# Editing a minibinder against a ribonuclease P protein

The target was the ribonuclease P protein component from the Parcubacteria group.

Target sequence: MLAKKYRLPVHKIFKIRGRTSGNNYFSVKITGNTLGFNRFGAVIGAKVSKKAVVRNKLRRLIFNTVRQNYKNMESPSGLDVLIIMKPAAVNLSEQEIKNLIIGALQRYVQ

Starting minibinder: GPSEEEMEELVYAFVEYKNDVLERQAEELRRRNGGRMSEEELWDEAERRFSPRERAKYREMARELFGEEAAEQLQQ

Every structure and binding outcome described here was computed, and none was measured.

## The charged contacts and the rim of the interface

The first variant, E47Q, was predicted to bind more weakly than the starting design, which stayed as the working design. E47, on the binder's second helix, had formed a salt bridge with the target's R55. Glutamine is similar in size but uncharged, and the variant could not be placed on the target with confidence. That suggested the negative charge mattered opposite this arginine.

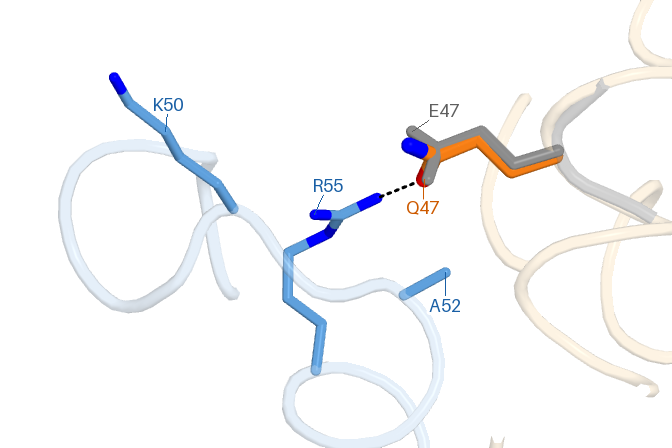
The E47Q edit beside target K50, A52 and R55, with the old side chain in gray, the new one in orange and target residues in blue. Here and below, any dashes link polar atoms that lie close in one sampled model; some don't hold up in repeat predictions, and the text doesn't count them.

Together, E9A, E39M, E40D and F66Y ranked worse and were dropped. On the first helix, E9 had lain against target F14 and paired with target R17. On the second, E40 had paired with target K51 and touched target V53, which E39 only grazed. F66, on the third, had also met target F14. No reliable binding arrangement emerged, and the loss could not be assigned to any one edit.

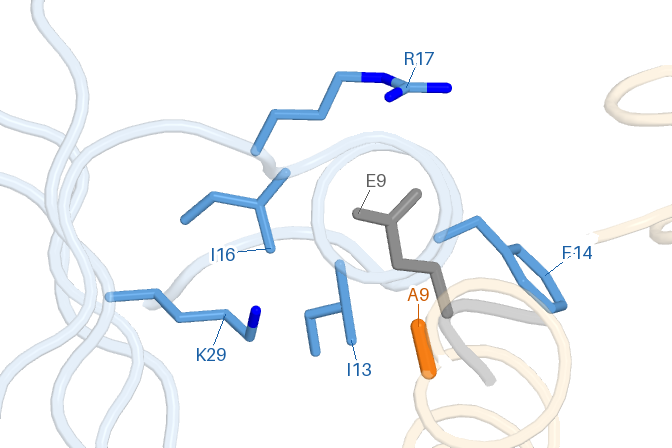
The E9A edit near target I13, F14, R17 and K29.

M61A was predicted to be tolerated, with no real change, and was not kept. This third-helix methionine had only brushed target V10, and alanine made no consistent contact. The long side chain apparently contributed little in this design.

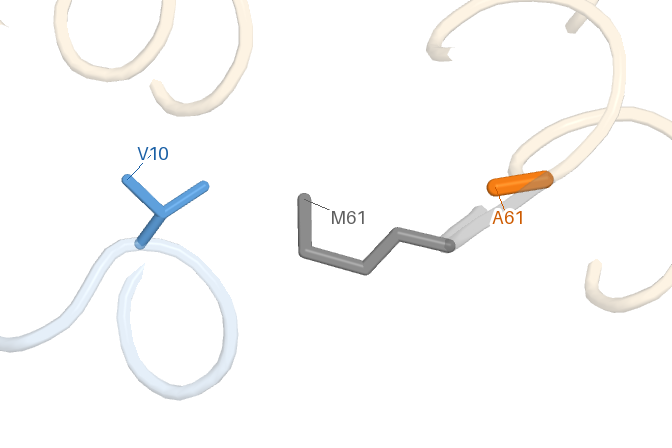
The M61A edit with target V10.

With E9M, E16N, E23L and E40G, the modelled interaction got weaker, so the working design stood. Four binder glutamates disappeared at once, and all had formed salt bridges to the target: E9 with R17, E16 with R59, E23 with R7, R59 and R60, and E40 with K51. The variant's position on the target was uncertain. Removing so much negative charge opposite a basic surface was a plausible cause, though the individual costs were unknown.

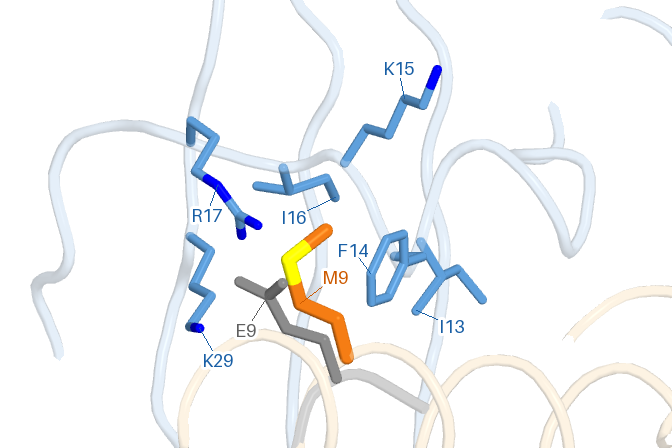
The E9M edit near target F14, R17 and K29, with the variant laid onto the earlier design's pose.

## Around the target's F14 and its neighboring strands

F66L left predicted binding about the same and was not adopted. Leucine rested against target F14 just as phenylalanine had. An aliphatic side chain seemed able to cover this part of the target's ring as well as an aromatic one.

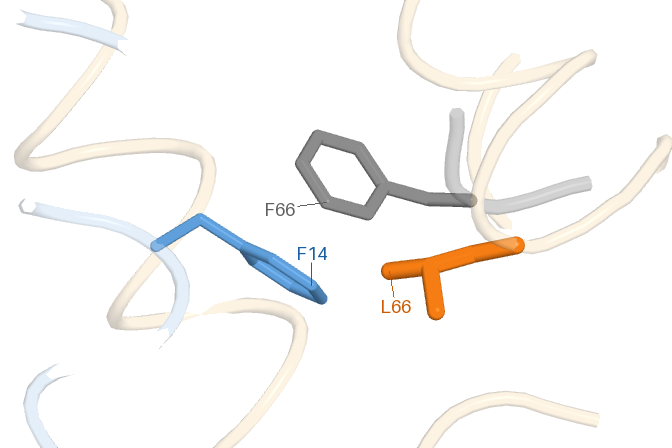
The F66L edit beside target F14, with the old binder laid onto the new pose.

The combination of E9N, Y12R, W43F and F66L was predicted to be damaging and was set aside. Besides changing two binder residues beside target F14, it replaced Y12, which had covered the target's strand residues V43 and I84, and W43, which had covered target A52, V53 and N56. The model found no dependable placement. An arginine facing hydrophobic residues on a positively charged protein was a reasonable suspect, but this variant did not isolate it.

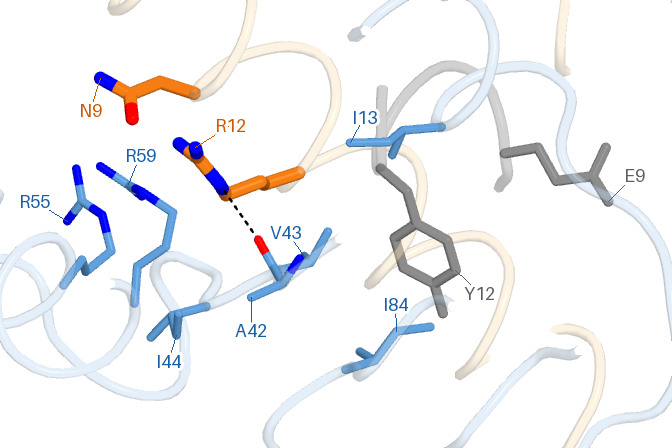
The Y12R and E9N edits, with target residues including I13, V43, R59 and I84.

E9N alone was predicted to bind far more tightly and became the working design. Asparagine gave up the salt bridge to target R17 but kept the contact with target F14. It also formed hydrogen bonds to the target's backbone at F14 and I16, and to target K29. Elsewhere, binder E5 paired with target K29, binder Y12 reached target L82, and binder E16 touched target V10.

The short amide, which can both donate and accept hydrogen bonds, probably fitted this stretch of backbone better than glutamate. Its effect had been hidden among the other edits of the previous variant.

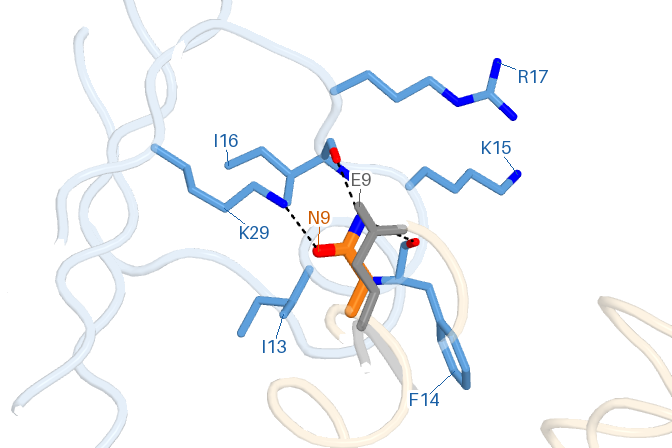
The E9N edit among target F14, I16, R17 and K29.

Predicted binding was far weaker with Y12I, V15L, N19Q and E47W, and none was carried forward. Binder Y12 had covered target V43, L82 and I84, V15 had met target V43, and N19 had lain along target R59. E47 had touched target A52 and paired with target R55. The variant had no trustworthy docked structure. Losing the E47 charge echoed E47Q, but the reshaped first helix could also have contributed.

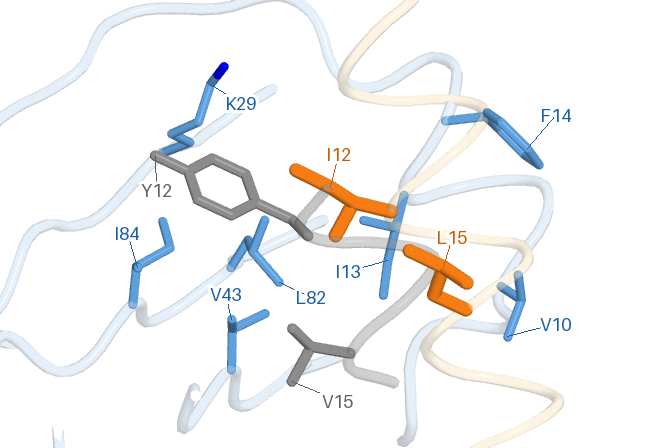
The Y12I and V15L edits near target V43, L82 and I84, with the variant laid onto the earlier design's pose.

A13S ranked about level with the working design and was not retained. Serine sat against target I13 and F14, as the first-helix alanine had, while binder Y12 lost touch with target L82. The site evidently had room for a small hydroxyl but gained nothing from it.

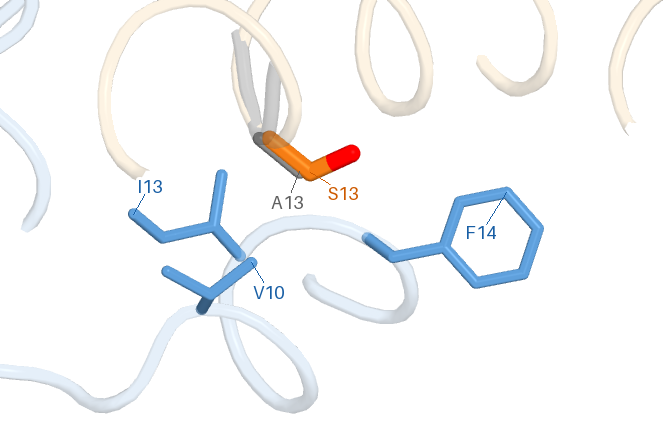
The A13S edit facing target V10, I13 and F14.

For A13I, the modelled interaction got weaker, and alanine stayed. Isoleucine kept the contacts with target I13 and F14 and added target V10, while binder E6 and N9 picked up contacts nearby. However, binder E23 lost its salt bridge to target R59, Y12 lost target L82, and E47 lost target A52. The branched side chain may have nudged the binder enough to loosen distant pairings, something the small serine largely avoided.

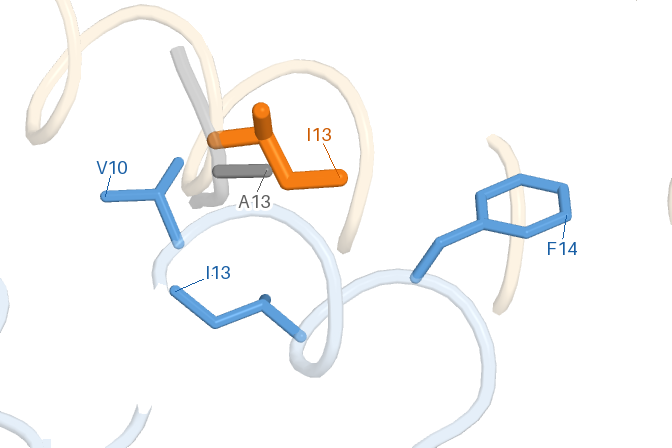
The A13I edit facing target V10, I13 and F14.

F66L, now on the design carrying N9, was again predicted to be tolerated without a gain, and was left out. Phenylalanine had touched target F14 and K15, whereas leucine reached only F14. Binder E23 gained a salt bridge with target R7, and binder M61 and L65 settled against target V10 and H11, respectively. These shifts apparently balanced out.

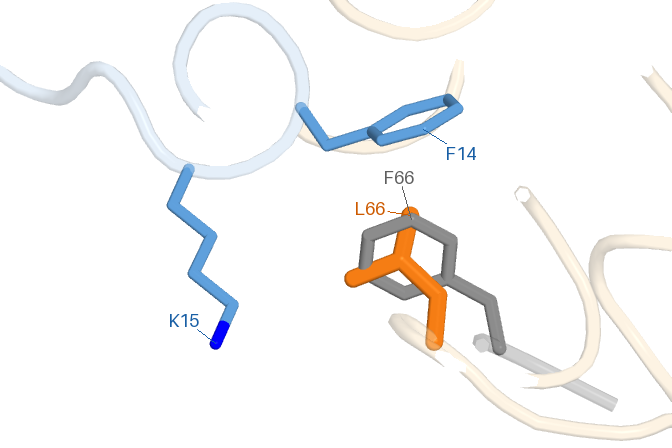
The F66L edit beside target F14 and K15.

Y12F made no appreciable difference to predicted binding, so the working design kept its tyrosine. Phenylalanine covered the same target residues, V43, L82 and I84, although binder E16 slipped away from target V10. The tyrosine hydroxyl therefore seemed dispensable.

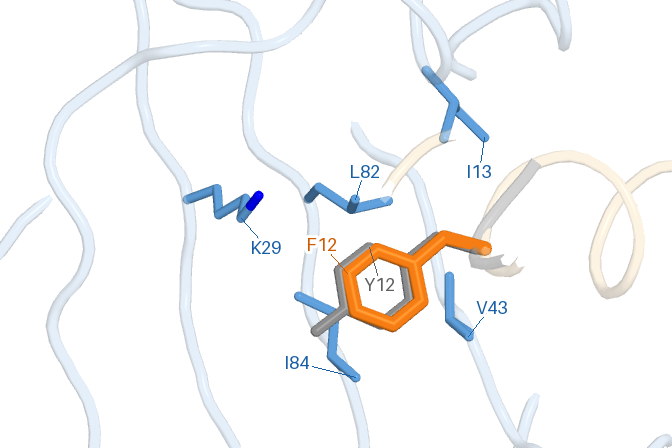
The Y12F edit over target V43, L82 and I84.

## The target helix around V53

W43F was predicted to be advantageous and joined N9 in the working design. The smaller ring on the binder's second helix touched the same target residues as tryptophan: A52, V53 and N56. The changes appeared elsewhere. Binder N19 exchanged its contact with target R59 for hydrogen bonds to target R55 and the backbone of target I44. Binder E16 shifted its nonpolar contact from target V10 to R59, and binder E47 lost touch with target A52.

One reading was that less bulk at position 43 let the first helix settle into a better hydrogen-bonding position.

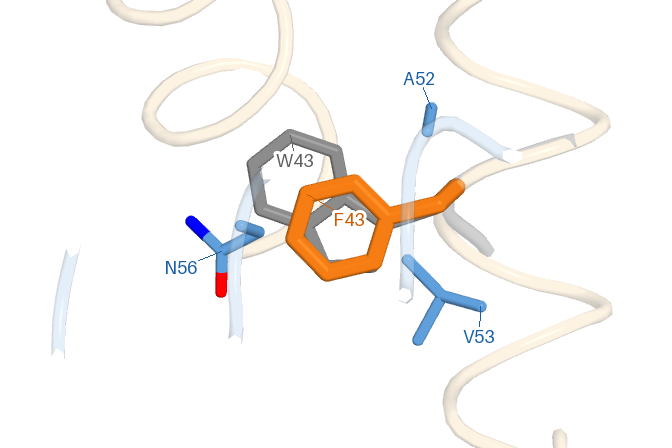
The W43F edit against target A52, V53 and N56.

## Where the binder's first and third helices meet the target

E6D ranked about the same and was not taken up. Near the start of the first helix, E6 had both lain along target R17 and formed a salt bridge with it. The shorter aspartate kept only the salt bridge, suggesting that the extra side-chain length added little.

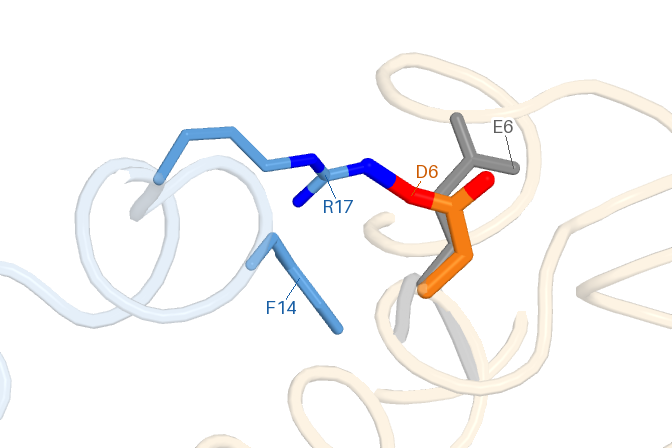
The E6D edit near target F14 and R17.

Predicted binding was stronger with Y12N, Y58F, L65Q and F66L, and all four entered the working design. N12 still touched target V43 and I84 but no longer reached L82, so an aromatic ring was not essential there.

The third helix, meanwhile, gathered around target F14. Binder Y58 had only skimmed target V10, whereas F58 met F14. Q65 left the leucine's contact with target H11 for F14 and made a backbone hydrogen bond with target K15. L66 kept F14 but lost K15. The unchanged binder A62 also came against F14, while binder E6 lost its nonpolar contact with target R17. Fuller burial of the target's ring could explain the gain, but no single edit could be credited, and F66L alone had been neutral.

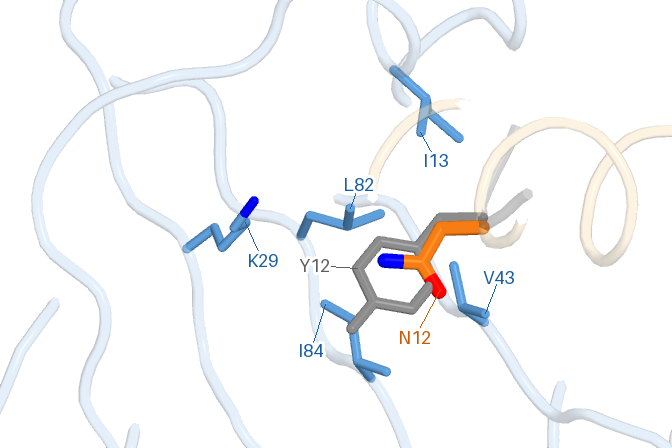
The Y12N edit near target V43, L82 and I84.

E16V was predicted to bind far more weakly and was discarded. In the middle of the first helix, E16 had lain against target I13 and formed a salt bridge with target R59. Valine made only glancing contact with target V43 and G45, and the binder adopted a different pose. A short, branched, uncharged side chain could not supply the glutamate's reach or charge, which likely helped anchor the helix.

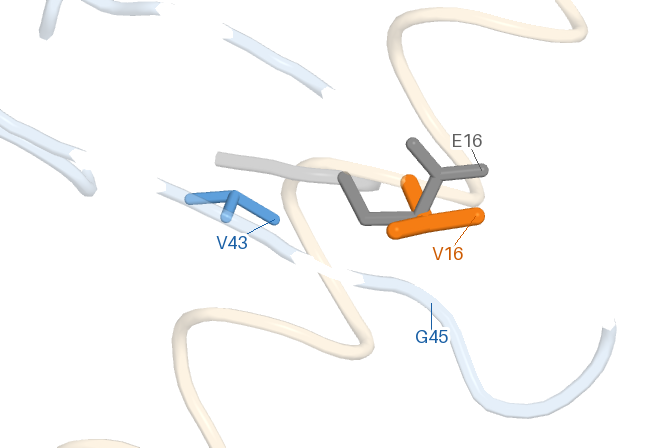
The E16V edit with target V43 and G45, with the old binder laid onto the new pose.

A62V ranked far worse, leaving the working design unchanged. The third-helix alanine had sat directly against target F14. Valine had no lasting contact with the target, and the binder took up a different pose. Two extra methyl groups were probably too much for the close fit around that ring.

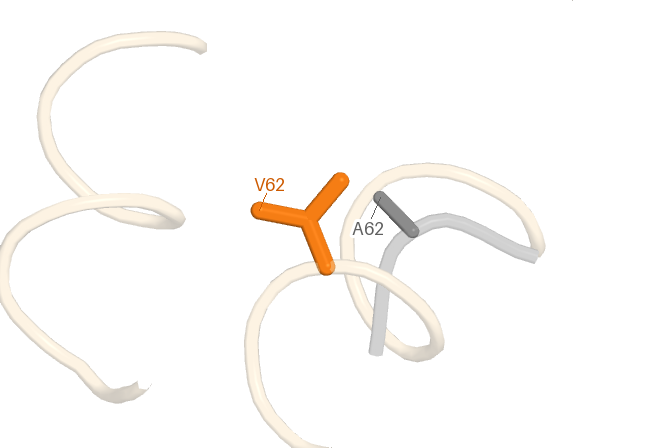
The A62V edit, with the old binder laid onto the new pose and no target residue close enough to be drawn.

## What this target wants from a binder

The best design carried E9N, Y12N, W43F, Y58F, L65Q and F66L. It ranked far better than the start, and its interface was predicted with confidence.

Best design: GPSEEEMENLVNAFVEYKNDVLERQAEELRRRNGGRMSEEELFDEAERRFSPRERAKFREMAREQLGEEAAEQLQQ

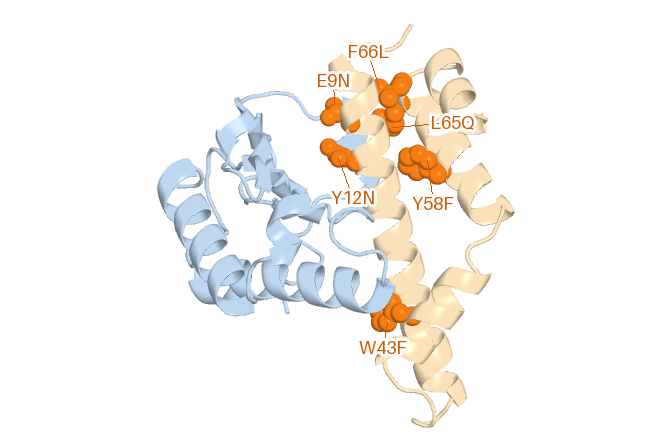
The whole final complex, with the target in pale blue, the binder in pale orange and side chains that differ from the start as orange spheres.

The predictions favored a close enclosure of target F14, formed by binder N9, L10, A13, F58, M61, A62, Q65 and L66. Asparagine at binder position 9, hydrogen bonded to the target's backbone and K29, gave the largest predicted gain from a single edit. Positions 13 and 62 suited small side chains: alanine or serine at 13, and alanine at 62. Position 66 accepted leucine or phenylalanine.

On the target's basic surface, the predictions favored glutamate at binder position 16, opposite R59, and at 47, opposite R55. Binder D20, E23 and E40 added salt bridges, though none was tested alone. Phenylalanine was preferred to tryptophan at binder position 43, over target A52, V53 and N56, with binder N19 making hydrogen bonds nearby. Position 12, facing target V43 and I84, accepted tyrosine, phenylalanine and, alongside other edits, asparagine.

The changes to avoid, according to the predictions, were removing the charge at binder position 16 or 47, stripping several acidic contacts at once, and putting branched side chains in place of the closely fitted alanines at 13 and 62.